Client: A tyrosine in one loop of the target, a CHY-type domain-containing protein from Lactobacillales, meets both the last helix and the tail of my 71-residue minibinder.

The target sequence is: MQEAREIRGLDLDREGRCRHYHLPVDVLALYCATCQAYYACYQCHAALADHDFTLIQKDQKGALLCGVCRTSFDQETYRALGHCPRCQAAFNPACQRHAGLYFASEKEKNHNGGVRFNER

The starting design is: SRELRRIARRIIRLARRSEREARRFARRVSEEGEAEEIRAVHRMLHRAQKRSPSRRMREALDAAMTDLMQK

In silico complex, binder last:
């Protein structure tokens, strides 16, 4: 039996789409351990919380939530599938490109690996 | 860092003139930046948004941050 699976965010629909991201596939929510709550997106957390989003650690369980069926799962499962492991709801592929916005880095770079915008 | 502050200030200046231009640059930053850099720029933009008295400016920054972060 799953526990409370509430999603926080601005202008949420029933499947966790928010004011900022409202495509059919924008149904993935992410857990902030400091808030002990799921958020529809990074900006929703920034608007509602008084701290930076607490990055999801590699071994943290249940840090992802499907807004369609409200099943929680791990980042390993998310990275492998790109869809809900229970109801098969597709998630926005763009979220995987920016996984570092929510997940702690697997490789700590000792220098900047940053982008060089001035070179354009 | 100094570079990231310049990037954030550039987006803010663009947002005053054109939401479209601010969004275009934010997308470029999103495509080329590391996650830590993107979060830092976002924090600077979010702070600027909260301080802005202009609804038009707040909406332009919201749109730019949406393109910067991409869910």
């Amino acid at each position: 039996m799953q526990e409370a699976r509430e999603i926080r965010g601005l202008d949420l629909d029933r499947e966790g789409r928010c004011r900022h991201y409202h495509l059919p596939v924008d149904v993935l929510a992410l857990y902030c351990a400091t808030c002990q709550a799921y958020y529809a997106c990074y900006q929703c957390h920034a608007a509602l919380a008084d701290h930076d989003f607490t990055l999801i650690q590699k071994d943290q369980k249940g840090a992802l939530l499907c807004g369609v069926c409200r099943t929680s799962f791990d980042q390993e499962t998310y990275r492998a599938l790109g869809h809900c492991p229970r109801c098969q709801a597709a998630f926005n592929p763009a979220c995987q490109r920016h996984a570092g916005l929510y997940f702690a880095s697997e490789k700590e770079k000792n220098h900047n690996g940053g982008v060089r915008f001035n070179e354009r | 860092s100094r570079e990231l502050r310049r990037i954030a200030r550039r987006i803010i200046r663009l947002a005053r003139r054109s939401e479209r231009e601010a969004r275009r640059f934010a997308r470029r930053v999103s495509e080329e930046g590391e996650a830590e850099e993107i979060r830092a720029v976002h924090r600077m933009l979010h702070r600027a948004q909260k301080r802005s008295p202009s609804r038009r400016m707040r909406e332009a920054l919201d749109a730019a941050m949406t393109d910067l972060m991409q869910k």

How do the two fit together?

Consultant: That is target Tyr21, contacted by binder Thr66 in helix 4 and by Gln70 and Lys71 in the tail. Binder helix 3 lies against target Tyr42, Gln43, Ala46, Gly100 and Leu101, and its Arg43 forms a salt bridge with target Asp52. These structures, like every gain, loss or unchanged result that follows, are computed estimates rather than measurements.

Client: Each round builds on the best design so far. What do G33I and K71L do to the start?

Consultant: Predicted affinity is lower. Binder Lys71 hydrogen-bonds to the backbone of target Asp26, Leu28 and Ala40. Leucine rests against target Tyr21, Cys95 and Tyr102 but has no side-chain amine to make those bonds. Binder Ile33, in a loop, finds no lasting contact, and the binder shifts, losing its packing against target Phe117. Either edit could be responsible.

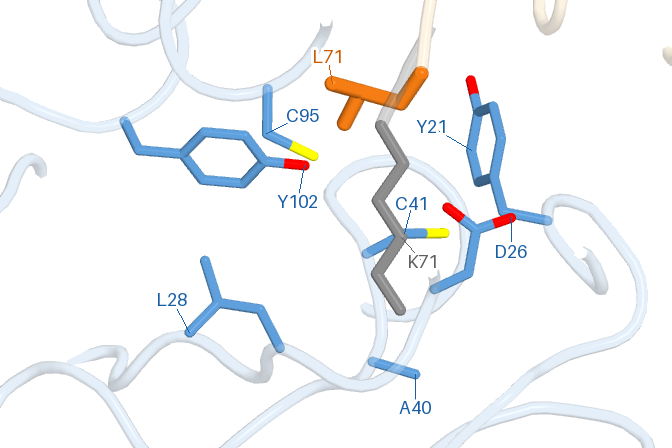
K71L is shown with target residues including Tyr21, Asp26, Leu28 and Ala40, with the old side chain gray, the new one orange and the target's residues blue. The close-ups each come from a single predicted structure, whose polar contacts are dashed; the text goes by what most predictions agree on, which may be fewer bonds.

Client: What about H42V with T66K?

Consultant: The pair gives much lower predicted affinity. Binder His42 in helix 3 originally lies against target Tyr42 and Gln43, while Thr66 hydrogen-bonds to target Tyr21 and Gln43. The variant cannot be placed reliably on the target, so its new contacts are unknown.

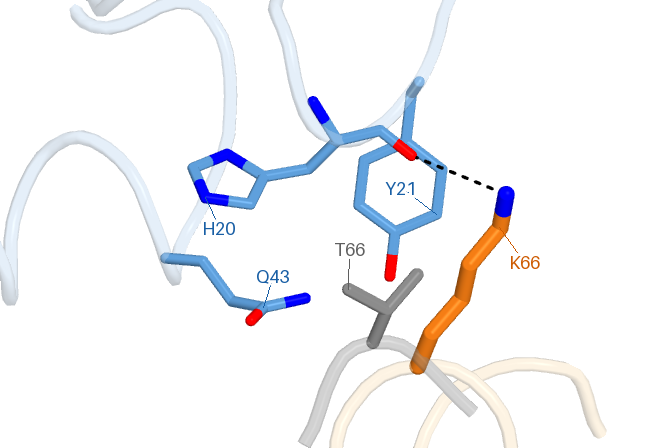
T66K is shown beside target His20, Tyr21 and Gln43.

Client: And G33L with T66A?

Consultant: Predicted affinity is higher, and both edits carry forward. Binder Ala66 gives up the hydrogen bonds to target Gln43 but keeps the backbone bond to Tyr21 and nestles against His20, Tyr21 and Gln43. Binder Leu33 only grazes target Arg116, which gains a salt bridge with binder Glu37. A smaller residue at 66 may let helix 4 sit more snugly, though the round does not separate the edits.

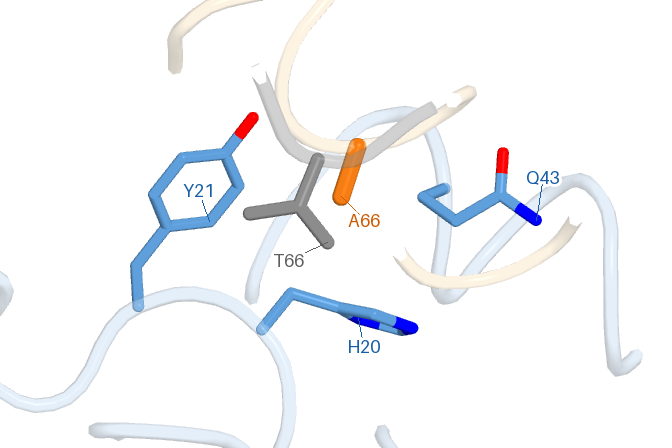
T66A is shown with target His20, Tyr21 and Gln43.

Client: How do D62Y and M69F fare on that design?

Consultant: They leave predicted affinity far lower. In helix 4, binder Asp62 hydrogen-bonds to target His20 and Gln43, and binder Met69 lies against target Tyr42 and Leu101. Rigid rings may fit poorly in place of a short acid and a flexible methionine, but there is no dependable model of the new complex to check this against.

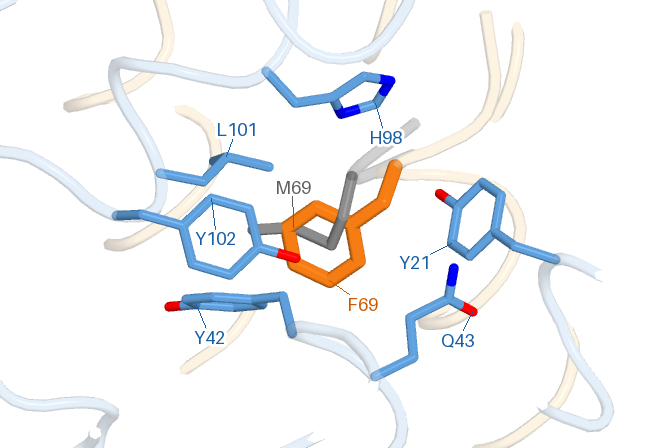
M69F is shown among target residues including Tyr21, Tyr42 and Leu101.

Client: What does E34D do?

Consultant: Predicted affinity is essentially unchanged, and the edit is not kept. This binder loop residue brushes target Asn110 and His111 as glutamate, and only His111 as aspartate. Shortening a peripheral side chain while keeping its charge plausibly matters little.

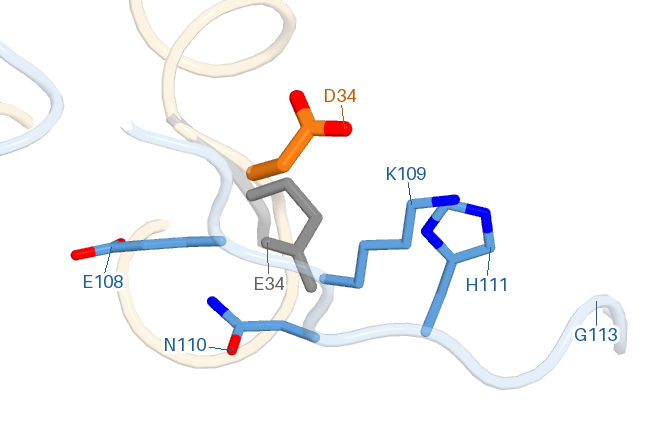
E34D is shown near target residues including Asn110 and His111.

Client: And Q70G, in the tail?

Consultant: This edit has higher predicted affinity and joins the best design so far. Binder Gln70 bonds to target Tyr21 through its backbone. Glycine keeps that hydrogen bond and adds one to target Tyr102, while binder Lys71 gains packing against target Asp26. Glycine's flexibility may help the tail settle where the backbone is doing the work.

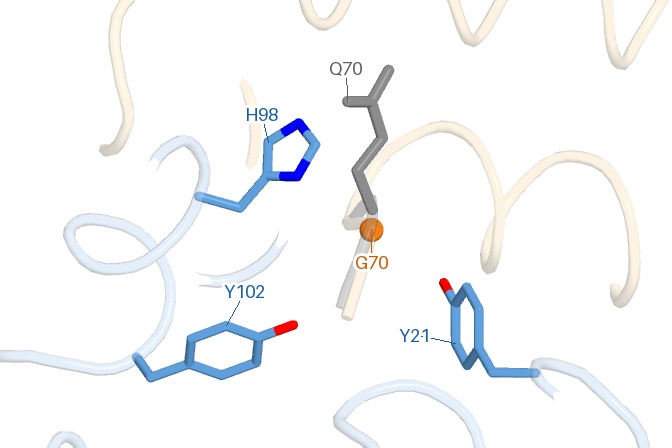
Q70G is shown with target Tyr21, His98 and Tyr102.

Client: What follows from S1E and E31R?

Consultant: Predicted affinity falls much lower. Binder position 1 has no persistent contact before or after. In helix 2, Glu31 has none either, and its replacement arginine only skims target Arg97. Repulsion between those positive charges is conceivable, but the contacts do not explain so large a loss.

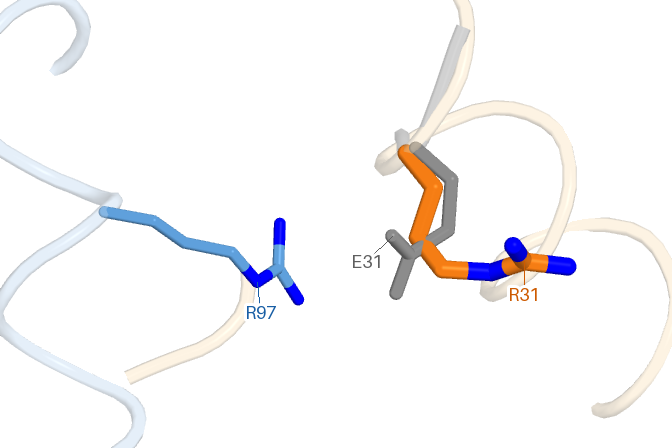
E31R is shown beside target Arg97.

Client: How about M69R and K71R?

Consultant: Predicted affinity is far lower, and no trustworthy bound arrangement emerges. Binder Arg69 puts a charge where methionine meets target Tyr42 and Leu101, a largely nonpolar patch. At binder position 71, arginine's broad tip may not fit the target backbone groups that accept lysine's compact amine. Both explanations are inferences, and neither edit is tested alone.

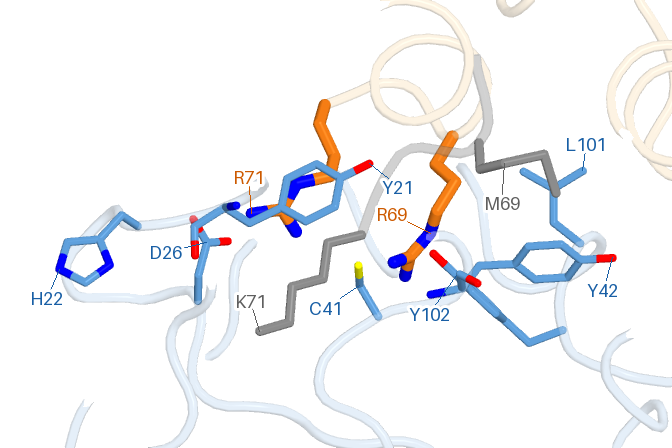
K71R and M69R are laid onto the earlier design's pose, with target residues including Tyr21, Asp26, Tyr42 and Leu101.

Client: What happens with L4W?

Consultant: The result is lower predicted affinity. Neither leucine nor tryptophan at this helix 1 position stays in contact with the target. Elsewhere, binder Arg39 loses a hydrogen bond to the backbone of target Leu101, but the contacts do not show how the edit leads to that.

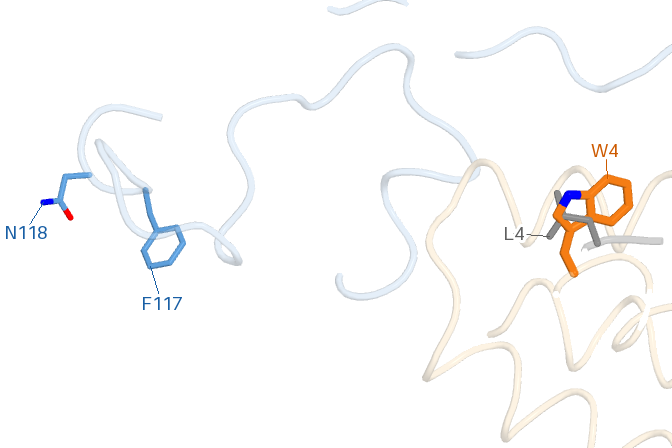
L4W is shown with target Phe117 and Asn118.

Client: And A35V with R43E, both in helix 3?

Consultant: Together they make predicted affinity much lower. Binder Val35 still touches target Gly100 and Leu101, as alanine does. Binder Glu43, however, puts a negative charge near target Asp52, where arginine offered a positive one. Binder Arg39 and Lys71 also lose bonds to the target backbone. Repulsion is a likely contributor, although valine's extra bulk may share the blame.

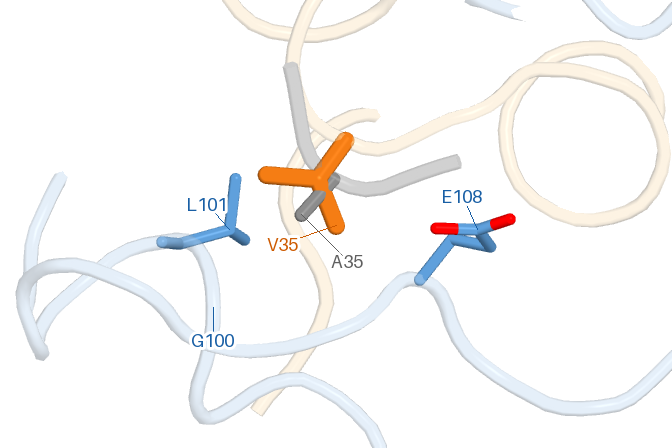
A35V is shown with target Gly100, Leu101 and Glu108.

Client: What do S1T and E37W give?

Consultant: Far lower predicted affinity. Neither binder Ser1 nor Glu37 in helix 3 holds a steady contact in the best design so far, and the variant's placement is too uncertain to interpret. The contacts leave this result unexplained.

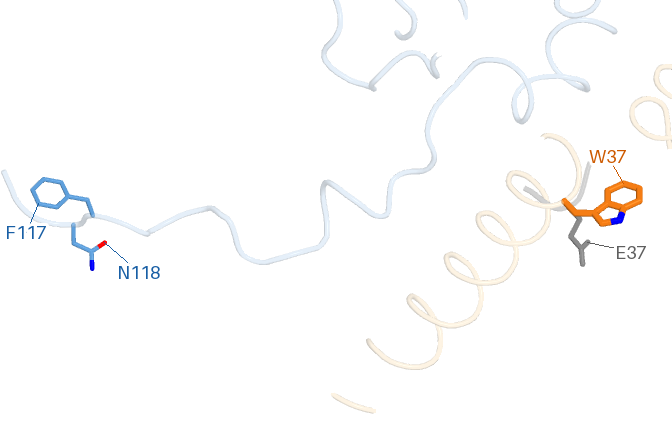
E37W is shown near target Phe117 and Asn118.

Client: Back in helix 4, what does A66E do?

Consultant: Predicted affinity is much lower. Binder Ala66 fits against target His20, Tyr21 and Gln43. Glutamate keeps the backbone bond to Tyr21 but packs only against His20. Helix 3 suffers too, as binder Ala35 and Arg39 lose contacts with target Leu101, and binder His42 loses its bond to target Gln43. The longer, charged side chain seems to disturb the seating of both helices.

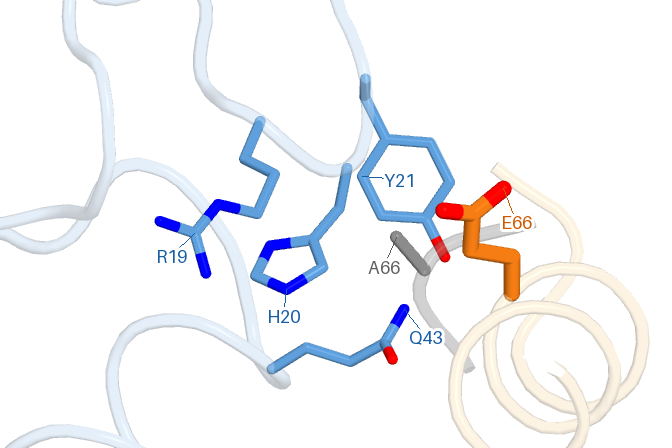
A66E is shown with target Arg19, His20, Tyr21 and Gln43.

Client: And the uncharged A66N?

Consultant: Here too, predicted affinity is far lower. Binder Asn66 trades packing against target Gln43 for a hydrogen bond to it, but binder Arg39, Arg43 and His46 lose interactions with target Leu101, Asp52 and Ala46, respectively. A new local bond apparently cannot repay disruption along the neighbouring helix.

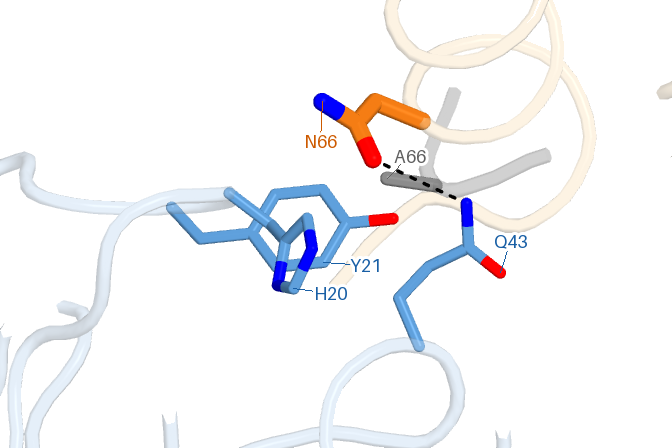
A66N is shown beside target His20, Tyr21 and Gln43.

Client: What about the nonpolar A66L?

Consultant: Leucine also gives much lower predicted affinity. It touches the same target residues as alanine, but the backbone bond to target Tyr21 disappears, and binder Asp62 loses hold of target His20. Since charged, polar and nonpolar replacements all fare badly, size is the likeliest shared problem.

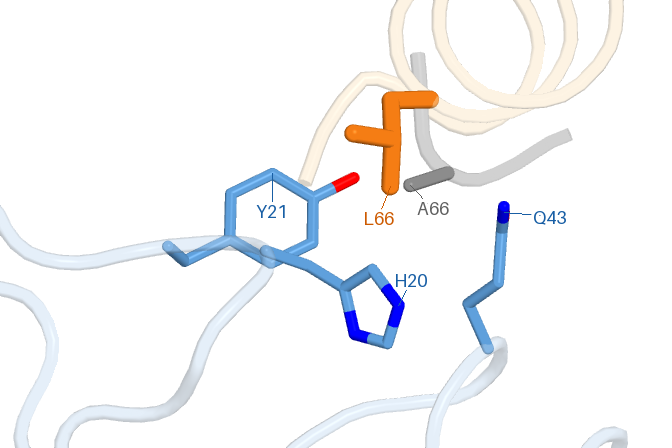
A66L is shown among target His20, Tyr21 and Gln43.

Client: How does A35G compare?

Consultant: Predicted affinity ends up far lower. The methyl group of binder Ala35 rests on target Gly100 and Leu101, which glycine hardly reaches. Removing it probably costs close packing, and glycine may also destabilize the start of helix 3.

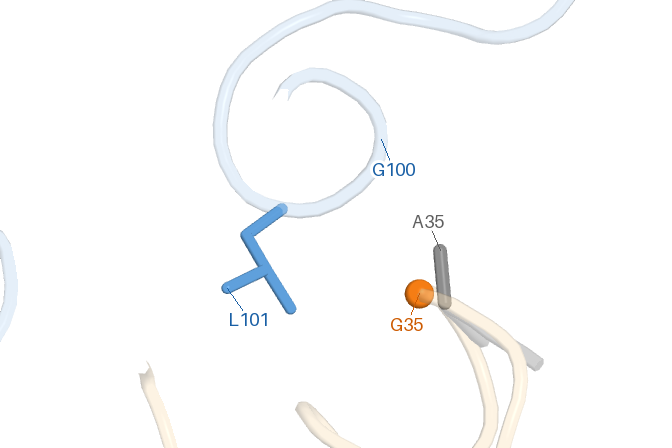
A35G is shown with target Gly100 and Leu101.

Client: What does H42F do?

Consultant: Predicted affinity is higher, so the edit is kept. Binder His42 lies against target Tyr42 and hydrogen-bonds to Gln43, whereas phenylalanine packs across Tyr42, Gln43 and Ala46. The backbones of binder Asp62 and Ala66 gain bonds to target Gln43, though both residues lose packing against target His20. This helical patch of the target appears to favor a broad nonpolar ring over histidine's polar one.

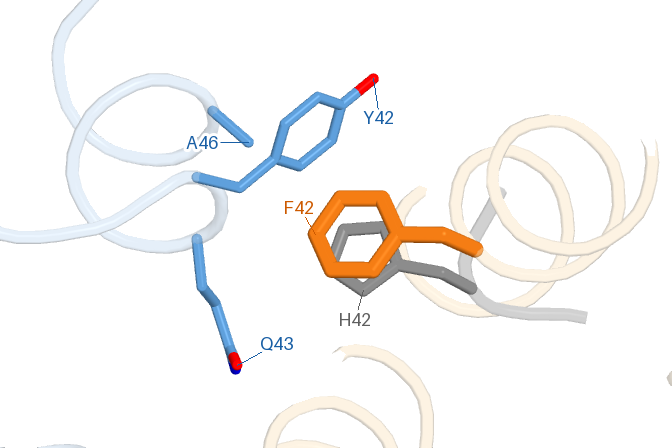
H42F is shown with target Tyr42, Gln43 and Ala46.

Client: And H46F with D62E?

Consultant: The pair brings higher predicted affinity and carries forward. In helix 3, binder Phe46 gives up histidine's bond to the backbone of target Ala46 but covers both Ala46 and Ala47, whose methyl groups suit a nonpolar ring. Binder Glu62 keeps a hydrogen bond to target His20 and forms a salt bridge with Arg19, presumably through its longer reach. The gain could come from either edit or both.

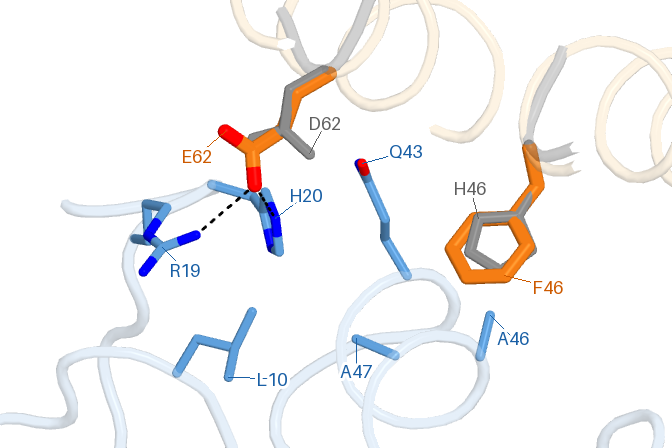
D62E and H46F are shown with target residues including Arg19, His20, Ala46 and Ala47.

Client: What about R43H with A66W?

Consultant: Predicted affinity is much lower. Binder His43 contacts target Tyr42 in place of arginine's salt bridge with Asp52. Binder Trp66 still touches target Tyr21 but loses the backbone bond, and the bridge from binder Glu62 to target Arg19 breaks. This fits crowding at position 66, although losing Arg43 may also matter.

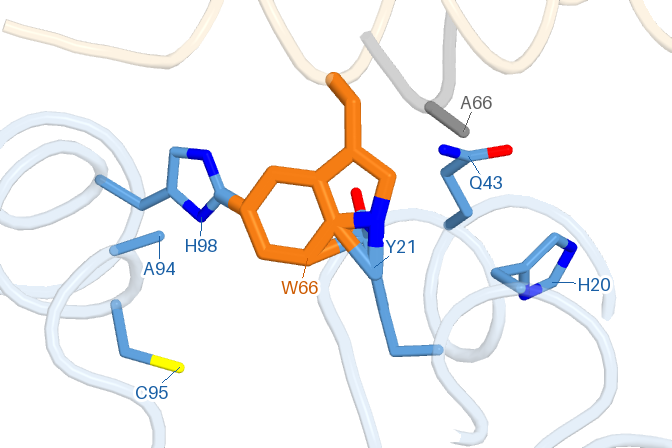
A66W is shown with target residues including His20, Tyr21 and Gln43.

Client: Which design is best overall?

Consultant: The one carrying G33L, H42F, H46F, D62E, T66A and Q70G. Its predicted affinity is far higher than the starting design's, and its interface is modelled with confidence.

Its sequence is: SRELRRIARRIIRLARRSEREARRFARRVSEELEAEEIRAVFRMLFRAQKRSPSRRMREALEAAMADLMGK

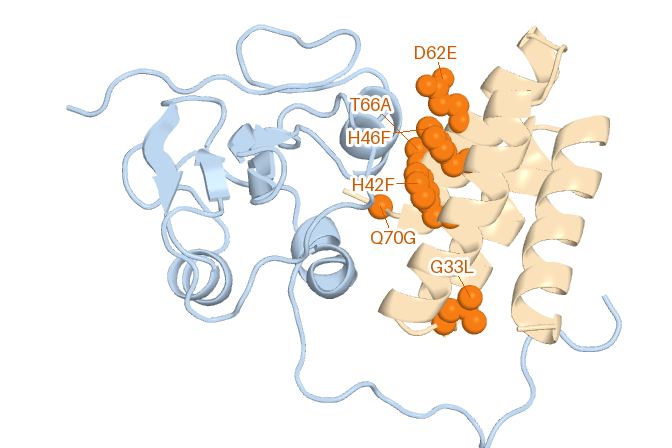
The whole final complex is shown with the target pale blue, the binder pale orange and the side chains that differ from the start as orange spheres.

Client: So what does this target want from a binder?

Consultant: The predictions favor an interface carried by helix 3, helix 4 and the tail. Single edits give the clearest support for binder alanine at 35 against target Gly100 and Leu101, phenylalanine at 42 across target Tyr42, Gln43 and Ala46, and alanine at 66 and glycine at 70 beside target Tyr21.

Paired edits suggest, less firmly, a nonpolar ring at binder position 46, a flexible nonpolar methionine at 69, and lysine at 71 to bond with the target backbone. They also point to complementary charges, with binder Arg43 facing target Asp52 and binder Glu62 facing target Arg19. Binder Arg39 is never edited, but its bond to the backbone of target Leu101 vanishes in several variants with lower predicted affinity, so it looks worth preserving.

The predictions argue against anything larger than alanine at binder position 66, glycine at 35 and, more tentatively, a negative charge beside target Asp52 or a ring or charge in place of binder Met69.